The target is a quercetin dioxygenase-like protein from Alphaproteobacteria, a member of the β-barrel cupin family. Its sequence, which may represent a single domain, is: MTERRRVDPIAAAAGLAEMEFRELASFNEGGVGVFWSEAGGPSPWEMHPACEEMLQVLEGEIEVEILPEDGGPGEKTVVSEGEFIVIPRRCWHRQRLLKRTKELYLTPGSSEHSMEEDPRG

The site combines strands with neighboring loops. It includes the target's stretch from E18 to E23, a loop from G40 to P44, and the segment from Y105 to M115. The binder is a 69-residue minibinder that presents two helices to this surface, and it starts as: NEEAEELVMAIRWALAFIRRQLLRILRAIENPDEEDDEEFPEEVQELMDDIARLVRFVIRQMKKLAEAQ

Modelled complex:
């Protein structure tokens, strides 16, 4: 029984290189982890067919764009320090770090990626 | 140029995702499910499929980057 139950994610991020993801715990069919990066993006589009994803901003600020499955217009949401966003399964999304940002993520195991302008079609 | 910068950023993200998926495979191999005695558990297969898609994605962006030169 070596699973961590209580973790300080800010302390866990100490010493990471930029864009080095550190997994802190398994959770259901995925994991909880942390990373940091300087401002930049956008990331590639990403979609998780089976499960939701959560992103929490520990420090900094990001913009998350989510495309609804039905083909409607995307939604852009700014997620500020201390806040989190839940991304529905099957929805393509991408993020842009608006400044140096440290994120905690809960990400399922399976994903798809795209650089298309609209990855749905 | 902006297109090249976007391609490089996409590659950086994808490589970080690949590394994470590889580390998840390592943990699954080192801590196998006691109920699952398959040599290649379903979880590991899904992670390997994800890595394959990510590798193909990286190759596509690298080709676009080379063509932009």
């Amino acid at each position: 029984m070596t699973e961590r139950r209580r973790v300080d994610p800010i302390a866990a991020a100490a010493g990471l290189a930029e864009m080095e993801f550190r997994e802190l715990a398994s959770f259901n069919e995925g994991g909880v982890g942390v990373f940091w990066s300087e401002a930049g993006g956008p990331s590639p589009w990403e979609m998780h067919p089976a499960c939701e994803e959560m992103l929490q901003v520990l420090e900094g600020e990001i913009e998350v764009e989510i495309l609804p499955e039905d083909g409607g217009p995307g939604e852009k949401t700014v997620v500020s320090e201390g806040e989190f966003i839940v991304i529905p399964r099957r929805c393509w999304h991408r993020q842009r770090l608006l400044k140096r940002t440290k994120e905690l993520y809960l990400t399922p195991g399976s994903s798809e990626h795209s650089m298309e302008e609209d990855p749905r079609g | 140029n902006e297109e090249a910068e976007e391609l490089v950023m996409a590659i950086r993200w994808a490589l970080a995702f690949i590394r994470r998926q590889l580390l998840r495979i390592l943990r699954a191999i080192e801590n196998p499910d006691e109920e699952d005695d398959e040599e290649f558990p379903e979880e590991v297969q899904e992670l390997m499929d994800d890595i394959a898609r990510l590798v193909r994605f990286v190759i596509r962006q690298m080709k676009k980057l080379a063509e932009a030169q």

All structures and binding outcomes described here come from computation, not measurement. Each design is compared with the parent sequence, meaning the best so far, and replaces it only if predicted to bind better. Residues belong to the binder unless labeled as the target's.

The first design combines A10V and R12F in helix 1, where A10 rests against target P44 and M115 and R12 forms a salt bridge with target E18. The predicted call: worse. The binder shifts, V10 only grazes target G41 and P42, and F12 trades the salt bridge for contact with target M19. The branched valine may be too bulky for the space alanine fills.

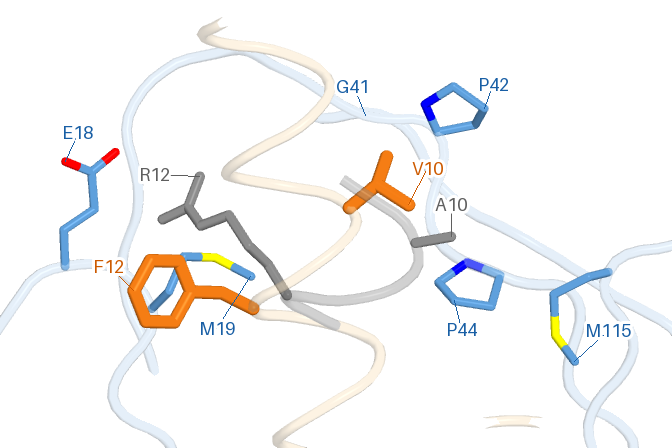
A10V and R12F near target E18, M19, P44 and M115, with old side chains in gray, new ones in orange and target residues in blue. Only one of the repeated predictions is pictured each time, with dashes for its possible hydrogen bonds; a bond that most other predictions lack is treated as absent in the text.

R20 lies against target F21, E23, Y105 and T107, whereas K64 in helix 2 has no lasting contact. What is modeled next is R20H with K64W, and it appears to impair binding severely. The binder moves, H20 merely brushes target F21 and E23, and W64 finds no partner. A short, rigid ring probably cannot follow the path of arginine's flexible chain.

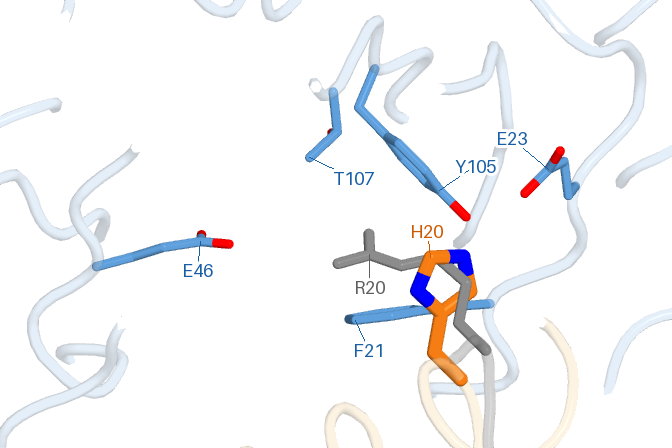
R20H beside target F21, E23, Y105 and T107.

The same arginine is replaced through R20L, together with L47T at a helix 2 residue that grazes target G109. Predicted affinity holds steady, and the parent stays. L20 retains target F21, E23 and Y105, while T47 makes no consistent contact. Much of arginine's contribution here may therefore come from its hydrocarbon portion, which leucine can partly imitate.

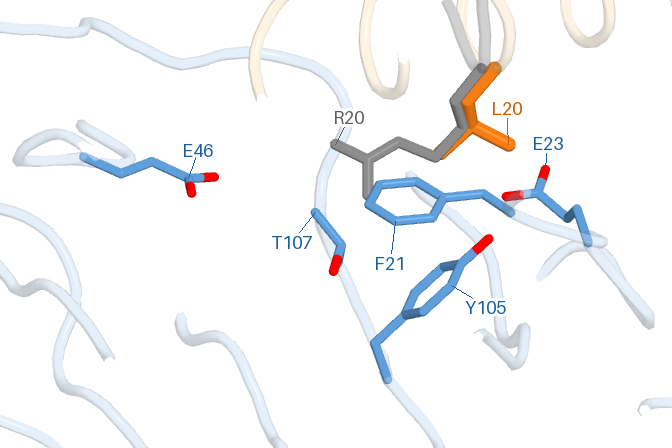
R20L beside target F21, E23, Y105 and T107.

W13 spreads across target M19, F21, F35, S43, P44 and Q95, and A16, a helical turn away, touches target F21. The W13Y, A16Q variant is assessed here, and its predicted binding is stronger than that of the parent. Y13 covers a smaller patch, target M19, S43 and P44. Q16 lies along target M19, E20 and F21 and hydrogen-bonds to the backbone of the last. The smaller ring and longer neighbor may share the space better, although neither is tested alone. This design becomes the parent sequence.

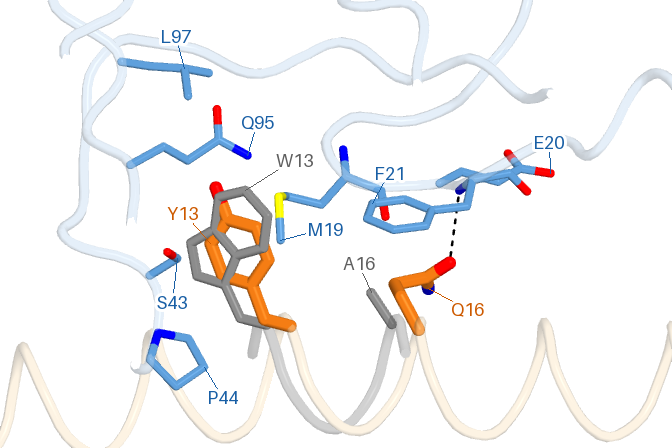
W13Y and A16Q among target M19, E20, F21, S43, P44 and Q95.

The next changes are Q21K and R24L. Q21 hydrogen-bonds to the backbone of target G109. R24 touches target G30, forms a salt bridge with target E23 and hydrogen-bonds to the backbone of target T107 and P108. The predicted call: worse. K21 keeps its bond and adds another to target S111, but L24 only skims target G30 and G109. Leucine has neither charge nor side-chain hydrogen-bond donors, so losing arginine's polar network is the likelier cause.

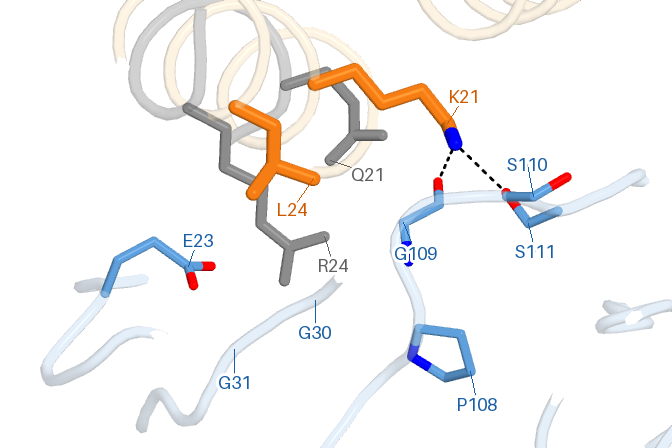
R24L and Q21K near target E23, G30, P108, G109 and S111.

In helix 2, D50 lightly touches target G109 through S111, and R56 has no regular partner. Modeling D50E with R56K suggests impaired binding. Yet the longer E50 settles against target S110 and S111 and hydrogen-bonds to the latter, while K56 stays out of contact. The contacts do not explain this result, a reminder that added bonds need not improve a design.

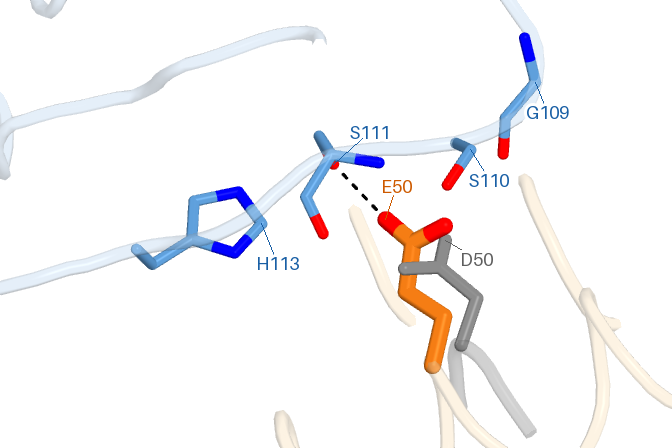
D50E beside target G109, S110, S111 and H113.

The binder is next modified through R24L, again at the arginine paired with target E23, and R53N, at one bonded to the backbone of target S111. Its predicted affinity falls sharply. The binder shifts, L24 touches only target G109, and N53 loses contact. Asparagine is probably too short to reach, leaving both helices without a polar attachment they had before.

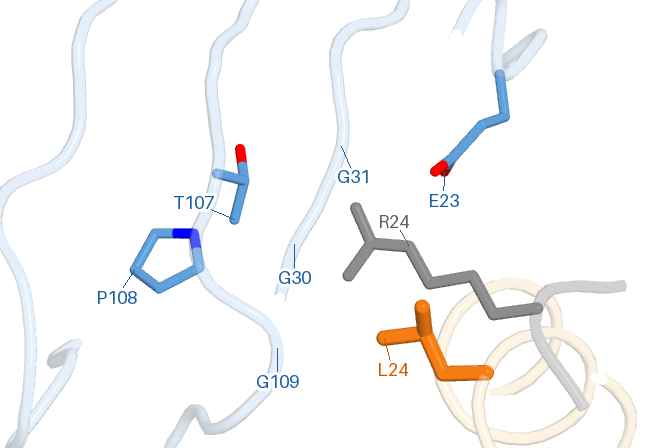
R24L near target E23, G30, T107, P108 and G109.

Q16L alters the glutamine bonded to the backbone of target F21, and L54Y alters a leucine resting on target H113. This variant's predicted binding is far weaker than the parent's. No reliable placement emerges, so the new contacts are unknown. Leucine cannot supply glutamine's hydrogen bond, and tyrosine may crowd the histidine.

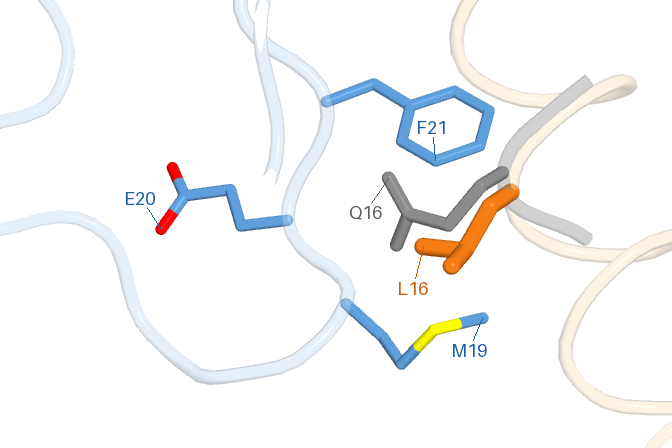
Q16L with target M19, E20 and F21.

In the present parent, R12 lies against target M19, and D50 skirts the target's G109 to S111 loop. The predicted call on R12Q with D50S: much worse. Q12 only brushes the methionine, and S50 remains at the loop's fringe. Both changes shorten a side chain and remove a charge, but the modest contact differences do not account for so large a drop.

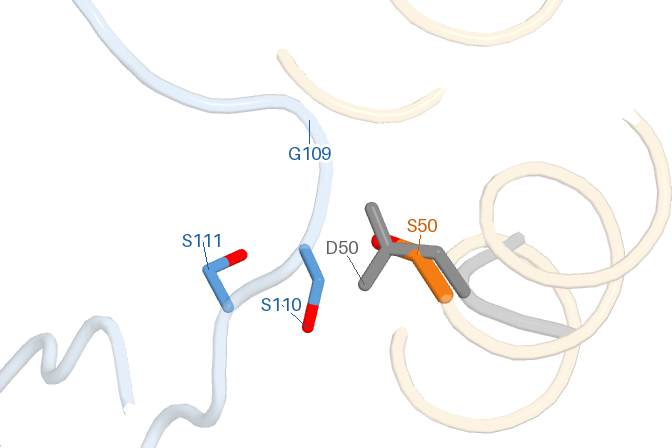
D50S beside target G109, S110 and S111.

Q16E and R24A change the residues that bond to the target backbone at F21 and at T107 and P108, respectively. In the model, the pair appears to impair binding. The binder is displaced, E16 keeps only its contact with target F21, and A24 scarcely reaches target G109. Glutamate resembles glutamine in shape but lacks its amide donor, and alanine offers none of arginine's polar chemistry.

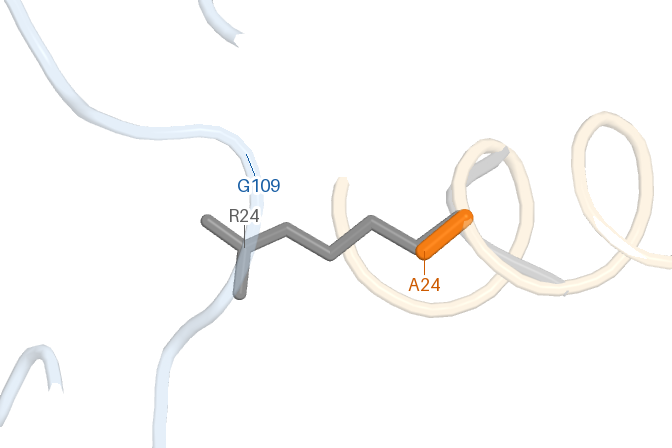
R24A near target G109, with the old binder laid onto the new pose.

F17 sits between target F21 and H113, close to R20 and its patch around target Y105. With F17W and R20L, predicted affinity falls steeply. W17 touches target F21 and T107 but leaves the histidine, and L20 holds only target E23 and Y105. Since R20L was tolerated earlier, suspicion falls on the larger ring or on the combination.

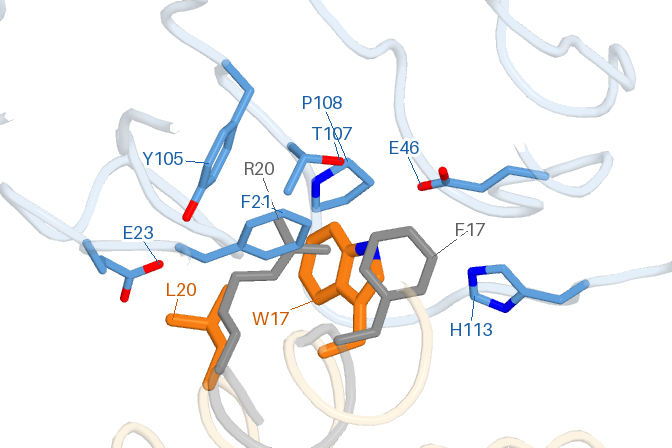
F17W and R20L among target F21, E23, Y105, T107 and H113.

Both Q16 and R19 hydrogen-bond to the backbone of target F21. The variant assessed next carries Q16M and R19F, and its modeled binding is much weaker than the parent's. M16 touches target M19, F21 and F35, and F19 leans on target F21, but the backbone bonds are gone. Nonpolar contact seems a poor substitute where the target exposes polar backbone groups.

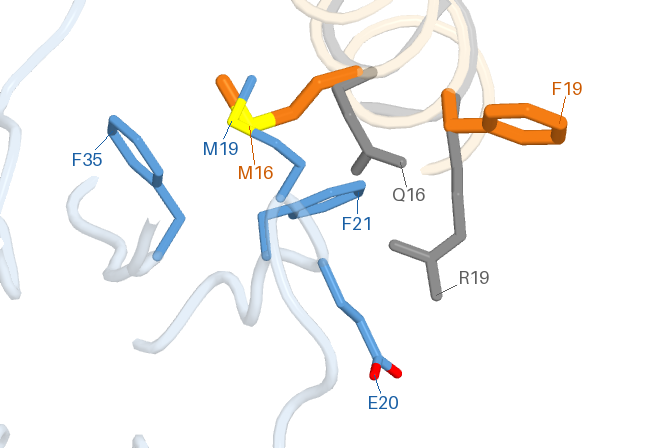
Q16M and R19F near target M19, E20, F21 and F35.

R12W replaces the arginine against target M19, while R27G removes a side chain that forms salt bridges with target E3 and E23 and a hydrogen bond with target S26. The predicted call: much worse. The binder cannot be placed with confidence. Glycine gives up those interactions and tends to destabilize helices, and the bulky tryptophan may add to the difficulty.

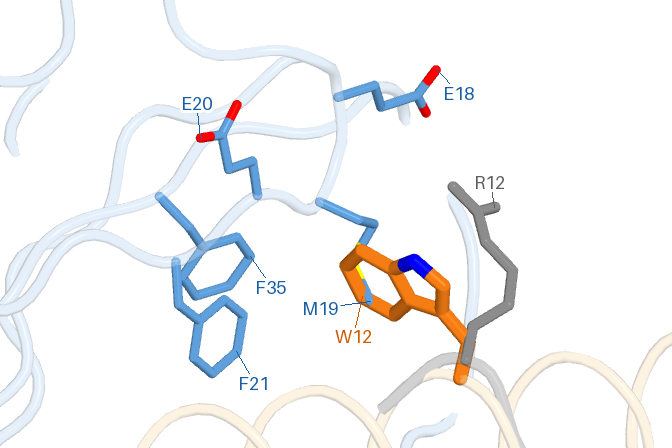
R12W near target E18, M19, E20 and F21, with the variant laid onto the earlier design's pose.

Q16 and R20 both contact target F21, and R20 extends to target Y105 and T107. What is modeled here is Q16D with R20K, which appears to impair binding greatly. No dependable arrangement is found. Aspartate is shorter than glutamine and brings negative charge near target E20, while lysine preserves arginine's charge but lacks its broad, flat tip. Either could matter.

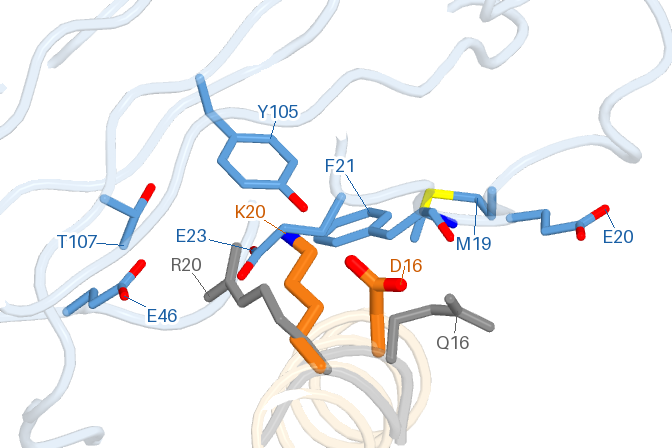
R20K and Q16D near target E20, F21, E23 and Y105, with the variant laid onto the earlier design's pose.

Early in helix 1, M9 covers target G40 and G41, and A10 meets target P44 and M115. Through M9G and A10I, expected affinity falls a long way, and the binder's position becomes uncertain. Glycine leaves the loop uncovered. Isoleucine, like valine before it, probably overfills a spot where the helix runs close to the target.

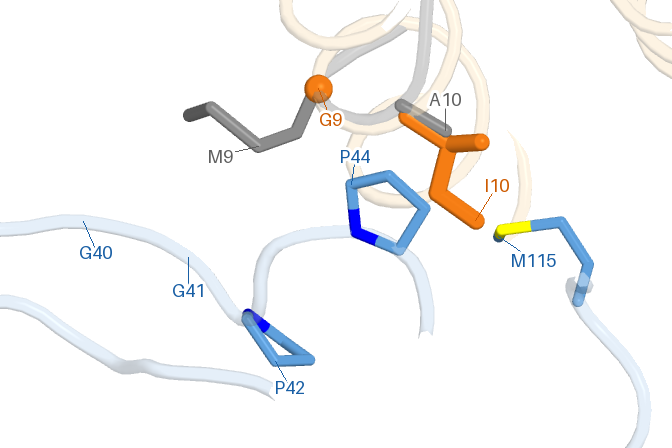
A10I and M9G near target G40, G41, P44 and M115, with the variant laid onto the earlier design's pose.

In helix 2, R53 bonds to the backbone of target S111, and F57 spans target P44, H113, S114 and M115. The R53K, F57T variant is predicted to bind far more weakly than the parent. It yields no trustworthy complex. Threonine is likely too small to cover the phenylalanine's patch, and lysine may not reproduce arginine's bonding geometry.

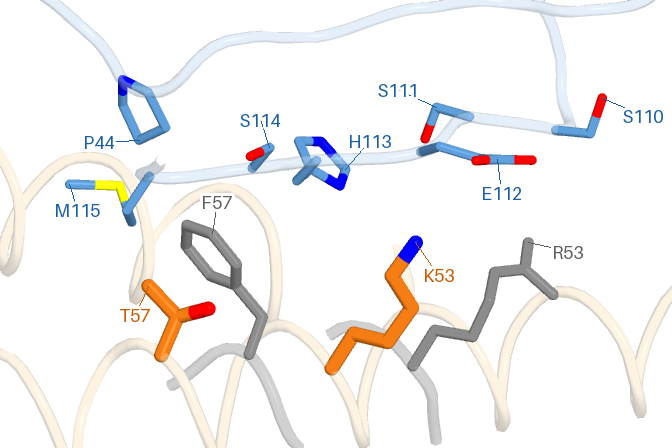
F57T and R53K with target P44, S111, H113, S114 and M115.

F57I revisits that broad aromatic contact, paired with L7M at a residue that just reaches target M115. The predicted call: worse. I57 keeps target H113 through M115 but loses target P44, and M7 makes no persistent contact. A hydrophobic side chain thus preserves part of the patch, but the ring seems needed to bridge both target segments.

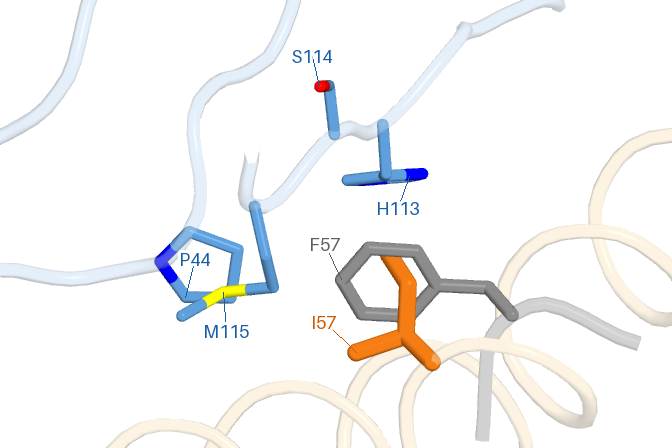
F57I against target P44, H113, S114 and M115.

E6 rests on target P42, and R20 on the patch running from target F21 to T107. The model of E6I with R20L points to impaired binding. I6 leaves the proline and only grazes target M115, while L20 makes the same contacts as in the design where it was tolerated. This hints that the change at position 6 bears some of the cost.

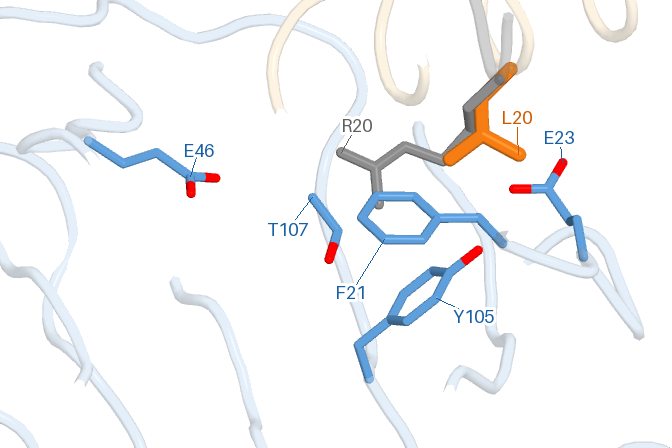
R20L near target F21, E23, Y105 and T107.

The binder is then modified through Q21K, at the glutamine bonded to the backbone of target G109, and E46Q, at a helix 2 residue with no stable contact. Its predicted affinity rises, and this design becomes the parent sequence. K21 again bonds to both target G109 and S111, now with R24 intact. Q46 meets target S110, while L47 and D50 also engage that loop. Both changes make the binder less negative, which may suit this acidic target, but their individual shares are unknown.

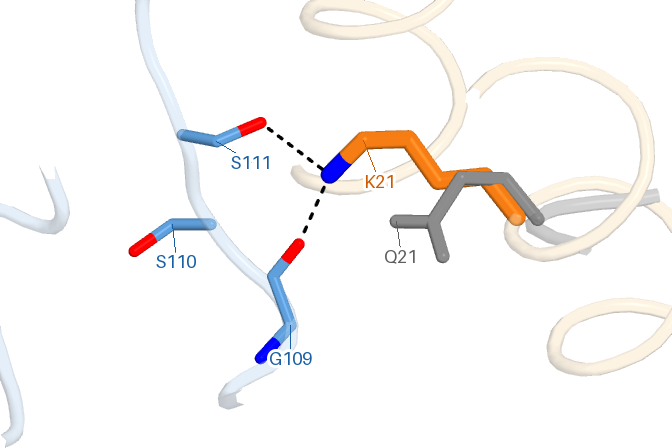
Q21K beside target G109, S110 and S111.

The best design therefore carries W13Y, A16Q, Q21K and E46Q. It is predicted to bind far better than the starting sequence, with a confidently modeled interface, and it reads: NEEAEELVMAIRYALQFIRRKLLRILRAIENPDEEDDEEFPEEVQQLMDDIARLVRFVIRQMKKLAEAQ

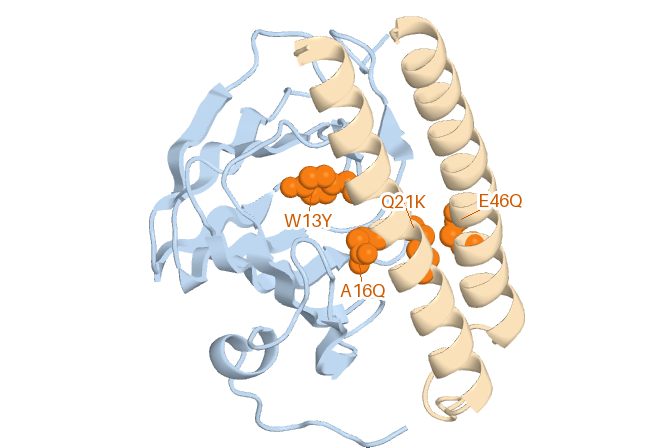
The whole final complex, with the target in pale blue, the binder in pale orange and the side chains that differ from the start as orange spheres.

Against this target, the predictions favor a first helix that combines close fit with polar attachments. It prefers a small residue at position 10 beside target P44, tyrosine at 13 together with glutamine at 16, and phenylalanine at 17. Q16 and R19 bond to the backbone of target F21, while R24 and R27 pair with target E23. Position 20 needs a side chain that can lie along target F21 and Y105, with arginine the safer choice and leucine tolerated in only one combination. The target's G109 to S111 loop suits long hydrogen-bond donors such as K21 and R53, with neutral Q46 alongside. In helix 2, L54 and the ring of F57 cover the surface around target H113.

The predictions disfavor branched residues at 10, acidic or nonpolar replacements at 16, loss of arginine at 24, and smaller side chains at 57. Because every design changes a pair of residues, these preferences remain inferences, but the recurring one is to keep hydrogen bonds to the target's backbone and avoid trading them for hydrophobic contact.